# Mutational analysis of a minibinder against nucleoside diphosphate kinase regulator

The target was the nucleoside diphosphate kinase regulator from Pseudomonadota.

Target sequence: MQDINIIVSDIDFVRLMAIQPPPALRAELERAIVIPTESIQTDLVTMNSCVHYRDEKTGLDRDVKIVFPEDADISQGKVSVMAPVGAALIGLSEGQAIDWDFPDGTVRRLTVIAVDQFGSGNAPGCTRQH

Starting binder sequence: MSKRLKLYLKLAVELKKEHPKVEEEDAIWDVINFAHIPSEGEYEKTFNYLLKEYKKLKKSGKIKNQ

A model of the two together, with the target as the first chain:
Amino acid sequence: MQDINIIVSDIDFVRLMAIQPPPALRAELERAIVIPTESIQTDLVTMNSCVHYRDEKTGLDRDVKIVFPEDADISQGKVSVMAPVGAALIGLSEGQAIDWDFPDGTVRRLTVIAVDQFGSGNAPGCTRQH
Amino acid sequence: MSKRLKLYLKLAVELKKEHPKVEEEDAIWDVINFAHIPSEGEYEKTFNYLLKEYKKLKKSGKIKNQ
């Protein structure tokens, strides 16, 4: 039961809609608050953001970079926005949580703990790489 | 086993080692939820395959029985 509208930059919105997102992500995008890229706050999960999140079912924390599918590389912590975790997190802000339907048949609550959009140094553990 | 599925299995094994209280099935789903996309295969089939391979590693002694 989630009544938060995700926030998406105008640039990300166009690019996300162009990749024909899965139904659940499309539904979130269709109800999203779309704002100009220059107005995006630093705590928002955007495309290419590094995100520290918690899966409340398992208590596990992860650091991920949310990318378009062609850039996915799980050995570097780069998850596709088409994957269930990526789809659930896009457009949330630090401190927000979402209940998302996962392929294992469960609804899981994911909580965004920290966001680092461009290596600003706010989200430790994200792969800055290589 | 494809390189992708081999990596998923490795990650699930590592996750279970680091977090022994997490059930093996939850560790496998965590990796799938993190990394798997539908274009690379159906979620349930991927899960069932990884669980089968995980249990083989337990039987062979390559990872700990819980």

All structures and binding outcomes reported here were computed, not measured.

## 1. Pro38 to Val and Tyr43 to Ile

In this binder, Pro38 to Val with Tyr43 to Ile sharply reduced predicted binding. In the parent, Tyr43 on helix 3 rested against target Pro84 and Pro103, while loop residue Pro38 grazed target Met82. The mutant could not be placed reliably on the target. Lost aromatic packing or a less rigid loop may have been responsible.

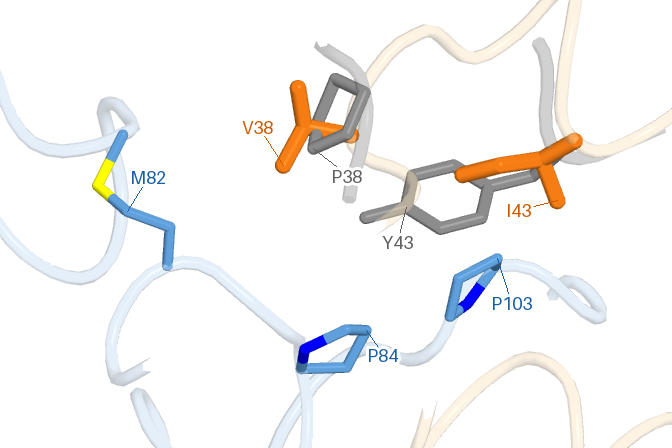
Tyr43 to Ile and Pro38 to Val, with old side chains in gray, new ones in orange, and target Met82, Pro84 and Pro103 in blue. Each close-up shows one of several predicted models, with close polar atoms joined by dashes; some don't hold up in repeat predictions, and the text doesn't count them.

## 2. Asn33 to Leu and Ala35 to Gly

Checked in silico, Asn33 to Leu with Ala35 to Gly looked like a downgrade. On helix 2, Leu33 kept the backbone hydrogen bond to target Val85 and extended its packing from target Phe102 to Pro103 and Arg108. Gly35 lost most of alanine's contact with target Ile74. That loss, or added loop flexibility, may have outweighed the new packing.

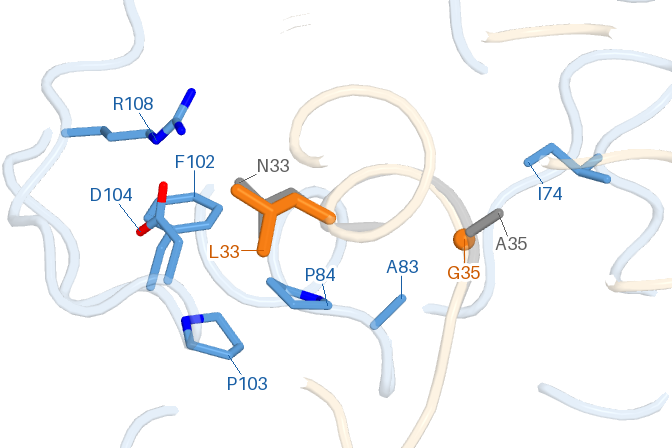
Asn33 to Leu and Ala35 to Gly near target Ile74, Phe102, Pro103 and Arg108.

## 3. Leu7 to Trp and Phe34 to Gln

The modelled interface after Leu7 to Trp and Phe34 to Gln was plausibly more stable, and this mutant became the parent. Binder position 7, on helix 1, shifted its contact from target Ile74 to Ser75. Gln34 retained target Ile74 and Val79, gave up Arg62 and Val64, and reached Val85. An amide may suit this partly polar site, although neither mutation was tested alone.

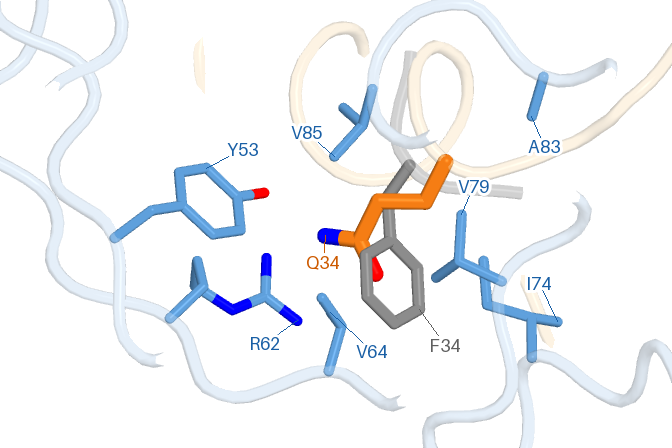
Phe34 to Gln among target Arg62, Val64, Ile74, Val79 and Val85.

## 4. Leu15 to Met and Asn33 to Gly

Leu15 to Met with Asn33 to Gly pushed predicted binding steeply downward. Met15 still lay against target Leu60 and added Arg62. Gly33 preserved the backbone bond to target Val85 but no longer covered Phe102. Glycine also tends to destabilize helices, which could have compounded the loss.

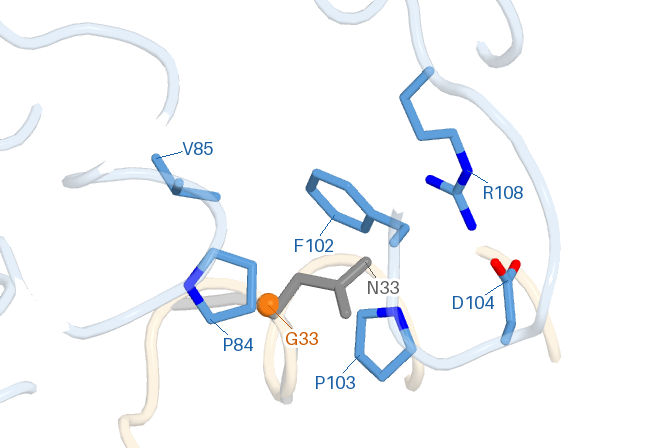
Asn33 to Gly beside target Val85 and Phe102.

## 5. Asn33 to Asp

Introducing Asn33 to Asp greatly decreased predicted affinity. Asp33 kept the contacts with target Val85 and Phe102 and formed a salt bridge with Arg108, while binder His36 lost its hydrogen bond to the backbone of target Met82. Partly burying a charge against an aromatic ring probably cost more than the salt bridge returned.

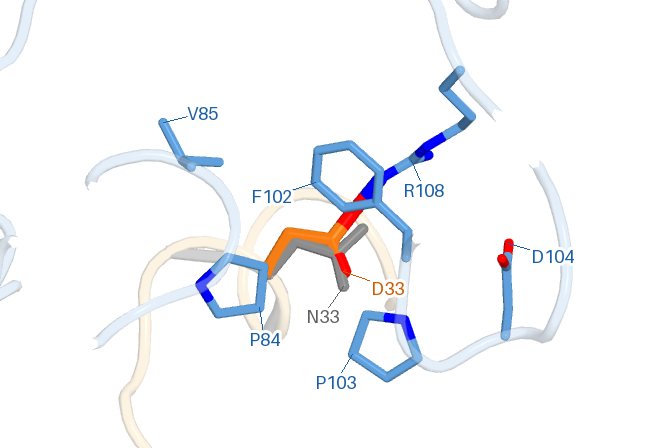
Asn33 to Asp near target Val85, Phe102 and Arg108.

## 6. His36 to Pro

The His36 to Pro mutant was predicted to be a weaker binder than the parent. His36, in a loop, had packed against target Met82 and Ala83 and hydrogen-bonded to the Met82 backbone. Proline, which cannot donate a hydrogen bond, contacted only target Ser80, suggesting that the loop had lost an anchor.

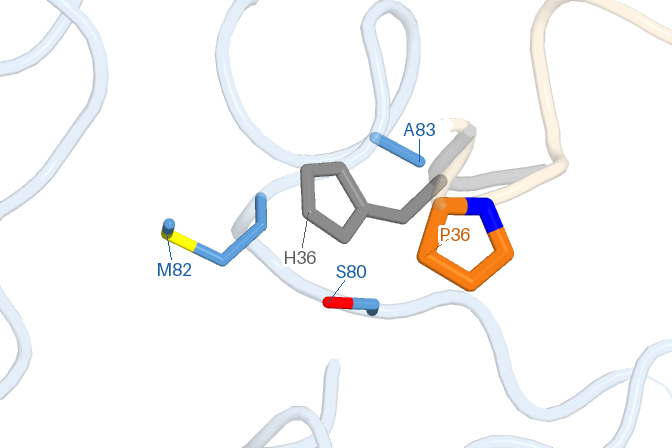
His36 to Pro beside target Ser80, Met82 and Ala83.

## 7. Asp30 to Glu and Asn33 to Ser

In this binder, Asp30 to Glu with Asn33 to Ser strongly reduced computed binding. Glu30 kept the salt bridge with target Arg62 and remained near the like-charged Asp55. Both Glu30 and binder Gln34 gained hydrogen bonds to target Tyr53, and Ser33 retained asparagine's partners. These contacts did not explain the decline.

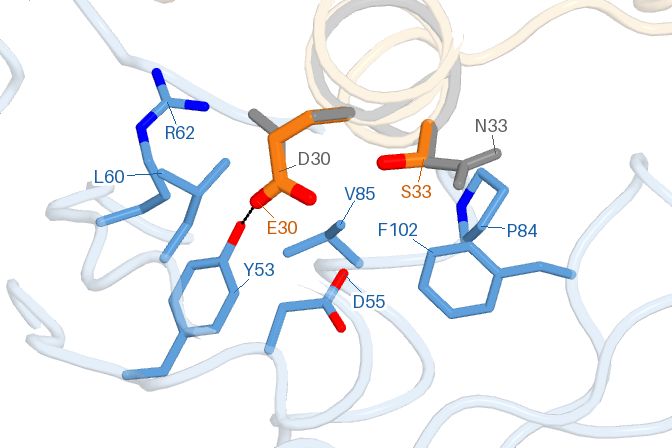
Asp30 to Glu and Asn33 to Ser with target Tyr53, Asp55, Arg62, Val85 and Phe102.

## 8. Glu40 to Val

Assessed in silico, Glu40 to Val looked like an upgrade and was carried forward. Glu40 on helix 3 had made no persistent target contact. Val40 only brushed target Pro103, and binder Gln34 lost its contact with target Ile74. The contacts explained little, though an uncharged side chain may be better tolerated near target Pro103 and the acidic Asp104.

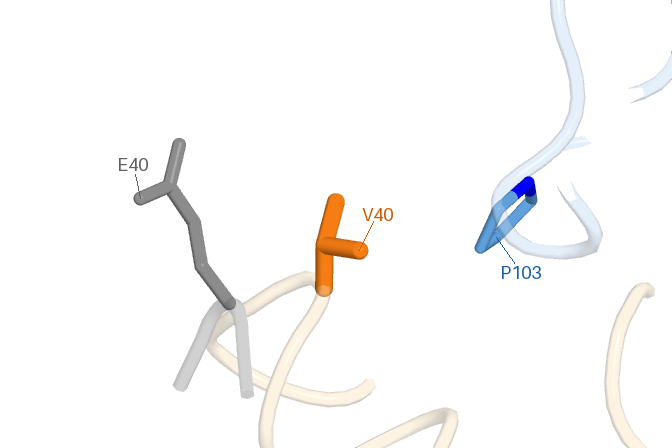
Glu40 to Val beside target Pro103.

## 9. Leu11 to His and Val40 to Met

After Leu11 to His and Val40 to Met, the modelled interface was plausibly less stable. His11 lost leucine's hydrophobic contact with target Ile74. Met40 sat more fully against target Pro103, and binder Asp26 gained a salt bridge with target Arg108, but these gains apparently did not compensate.

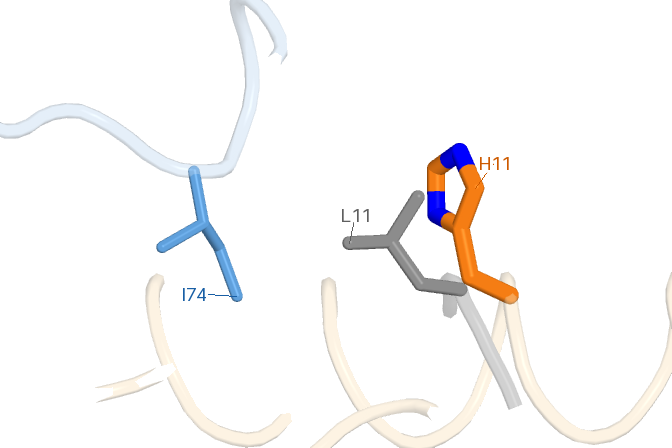
Leu11 to His beside target Ile74.

## 10. Asn33 to Asp in the Val40 parent

Asn33 to Asp again pushed predicted binding far downward. Asp33 added the salt bridge with target Arg108 to its Val85 and Phe102 contacts. This time no contact was lost elsewhere, which pointed to the charge itself as the likely liability.

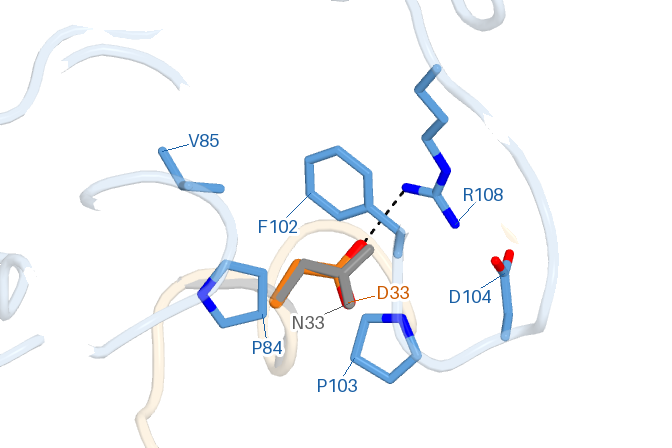
Asn33 to Asp with target Val85, Phe102 and Arg108.

## 11. Asp26 to Tyr and Tyr43 to Phe

Introducing Asp26 to Tyr and Tyr43 to Phe greatly decreased expected affinity. Asp26 on helix 2 had formed a salt bridge with target Lys57 and touched Thr58, while binder Tyr43 covered target Pro84 and Pro103. No dependable binding mode emerged for the mutant. The missing charge, the added bulk or the missing hydroxyl could each have mattered.

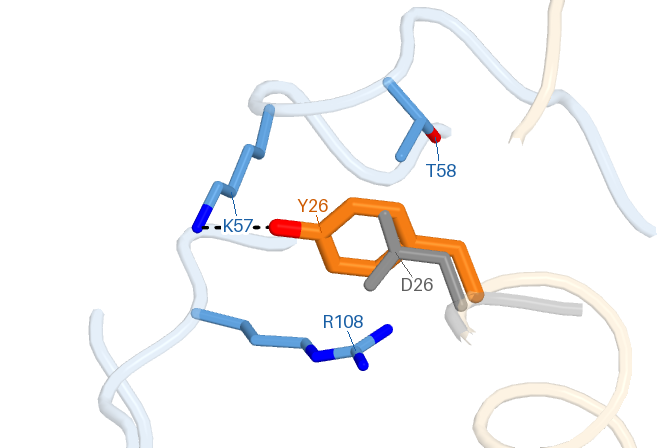
Asp26 to Tyr near target Lys57, Thr58 and Arg108.

## 12. Trp29 to Ser and Asp30 to Thr

With Trp29 to Ser and Asp30 to Thr, the mutant was predicted to bind much more weakly than the parent. Ser29 traded tryptophan's packing against target Pro103 and Asp104 for a hydrogen bond to Arg108. Thr30 lost the salt bridge with target Arg62. Binder His36 also lost its bond to target Met82, suggesting that shrinking this face of helix 2 unsettled the wider interface.

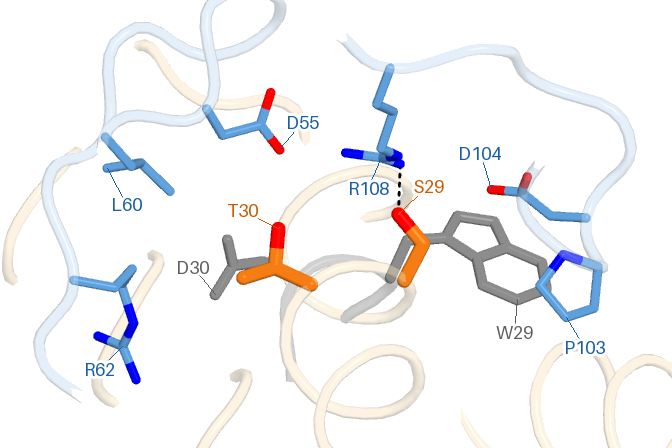
Asp30 to Thr and Trp29 to Ser with target Arg62, Pro103, Asp104 and Arg108.

## 13. Asn33 to Gln

The computed interface after Asn33 to Gln was plausibly much less stable. Gln33 kept asparagine's contacts, hydrogen-bonded to target Asp55 and packed against Val85. These gains did not account for the outcome, although a longer polar side chain may be costly to bury here.

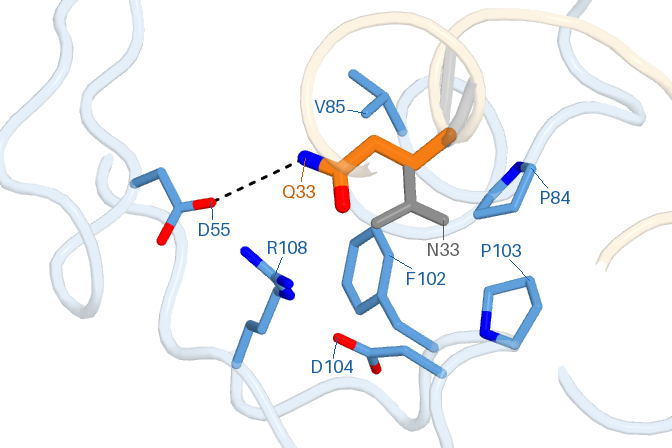
Asn33 to Gln near target Asp55, Val85 and Phe102.

## 14. Val31 to Leu and Val40 to Leu

Val31 to Leu with Val40 to Leu left predicted binding essentially where it was, and the parent was retained. Binder position 31 exchanged a glancing contact with target Ile74 for one with Arg62. Leu40 pressed more closely on target Pro103. Extra hydrophobic bulk at these lightly engaged positions seemed to add little.

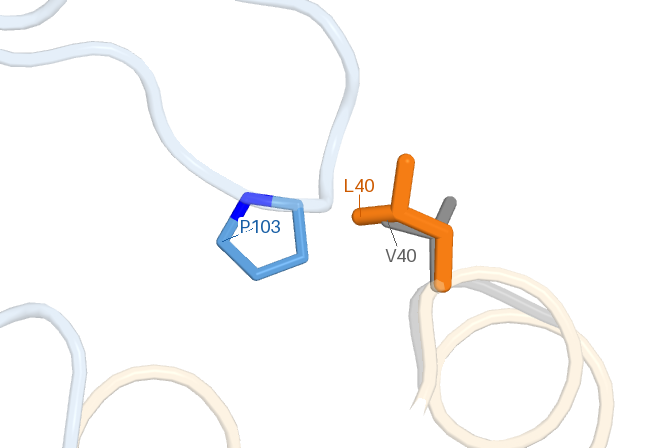
Val40 to Leu beside target Pro103.

## 15. Trp7 to Leu and Gln34 to Lys

Introducing Trp7 to Leu and Gln34 to Lys sharply decreased predicted affinity. Trp7 had contacted target Ser75, and Gln34 had lain against target Val79 and Val85, but the mutant's placement was uncertain. Because the starting binder had accommodated Leu7, the likelier cause was a positive charge beside these valines and near target Arg62.

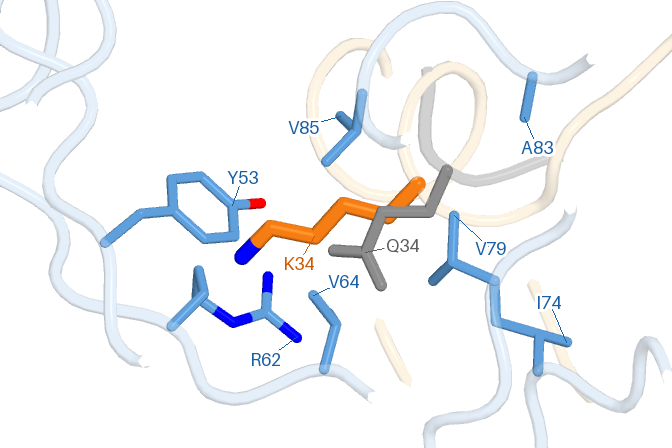
Gln34 to Lys, with the mutant superimposed on the parent's pose, near target Arg62, Val79 and Val85.

## 16. Trp29 to Lys and Tyr43 to Val

The mutant carrying Trp29 to Lys and Tyr43 to Val was modelled as a far weaker binder than the parent. Lys29 kept target Asp104 but lost Pro103, and Val43 kept target Pro103 but lost Pro84. Aromatic rings stack well against proline, and neither replacement appeared able to supply that flat surface.

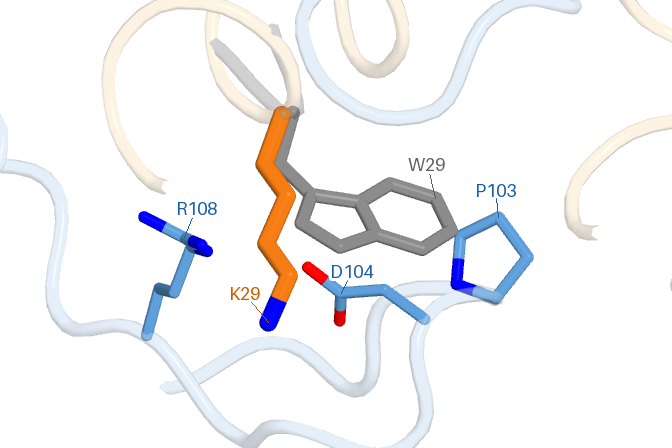
Trp29 to Lys near target Pro103, Asp104 and Arg108.

## 17. His19 to Asn and Asn33 to Leu

In this binder, His19 to Asn with Asn33 to Leu boosted predicted binding, and both were carried forward. Loop residue Asn19 maintained contact with target Leu60. Leu33 kept target Val85 and Phe102 and added Pro103 and Arg108. Binder Leu15 and Asp30 gained packing against target Arg62, and Gln34 hydrogen-bonded to target Tyr53, although binder Trp29 left target Pro103. Leucine's broader nonpolar contact plausibly helped, which would implicate Gly35 in mutant 2, but Leu33 was never tested alone.

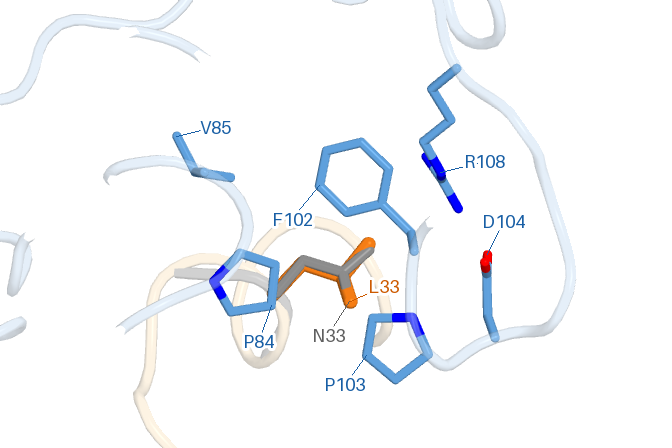
Asn33 to Leu with target Val85, Phe102, Pro103 and Arg108.

## 18. Glu18 to Asp and Leu33 to Phe

Checked computationally, Glu18 to Asp with Leu33 to Phe looked like a severe downgrade. Binder position 18 made no lasting target contact in either form. Phe33 additionally reached target Pro84 and Asp104, but the newly gained packing against target Arg62 and the bond to Tyr53 disappeared. The ring may have been too bulky, and aspartate may also have weakened helix 1.

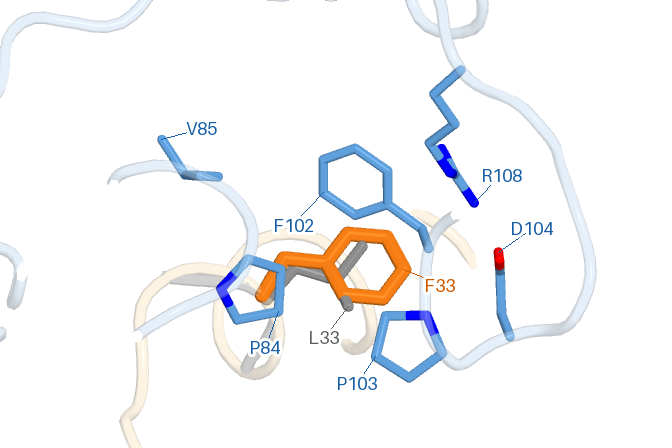
Leu33 to Phe among target Pro84, Phe102, Pro103, Asp104 and Arg108.

## 19. Gln34 to Ser

The modelled interface after Gln34 to Ser was plausibly less stable. Ser34 still touched target Val79 and Val85 but lost the hydrogen bond to Tyr53, probably because it was too short. Binder Leu15 also lost contact with target Leu60.

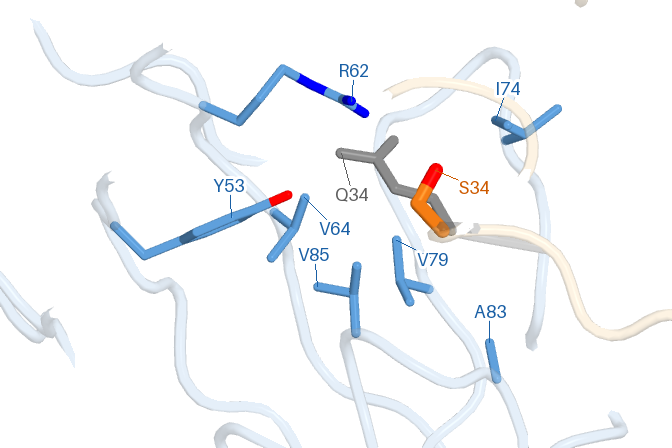
Gln34 to Ser near target Tyr53, Val79 and Val85.

## Final design and target preferences

Mutant 17 was the best design and was predicted to bind far better than the starting binder, with a confidently modelled interface. It carried Leu7 to Trp, His19 to Asn, Asn33 to Leu, Phe34 to Gln and Glu40 to Val.

Final binder sequence: MSKRLKWYLKLAVELKKENPKVEEEDAIWDVILQAHIPSVGEYEKTFNYLLKEYKKLKKSGKIKNQ

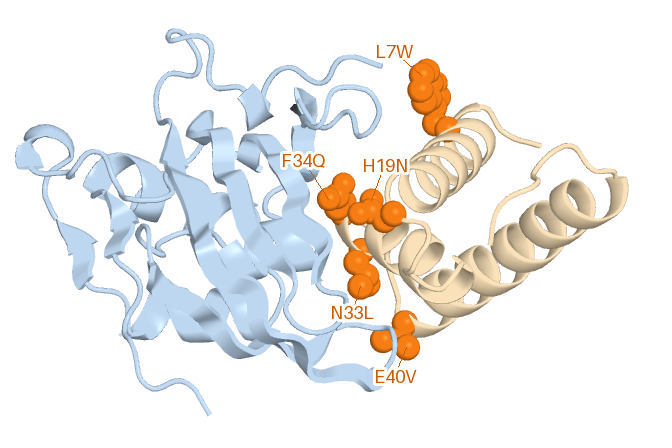
The final complex, with the target in pale blue, the binder in pale orange and side chains that differ from the start as orange spheres.

The predictions favored an interface centered on binder helix 2. Position 33 bonded through its backbone to target Val85 and appeared best served by a medium-sized aliphatic side chain against target Phe102 and Pro103. Position 34 suited a neutral side chain long enough to hydrogen-bond to target Tyr53. The favored designs kept Asp26 and Asp30 opposite target Lys57 and Arg62.

Around this core, the predictions favored aromatic Trp29 and Tyr43 beside target Pro84, Pro103 and Asp104, His36 bonded to target Met82, and Leu11 against target Ile74. At binder position 40, valine was preferred to glutamate, with no evident benefit from greater bulk.

The predictions argued against Asp or Gln at binder position 33, Ser at 34 and Pro at 36. Less directly, paired mutations disfavored Gly, Ser or Phe at 33, Lys at 34, Gly at 35 and replacement of Trp29 or Tyr43. An added salt bridge or hydrogen bond did not reliably improve predicted binding, particularly when it placed a polar group against nonpolar target surface.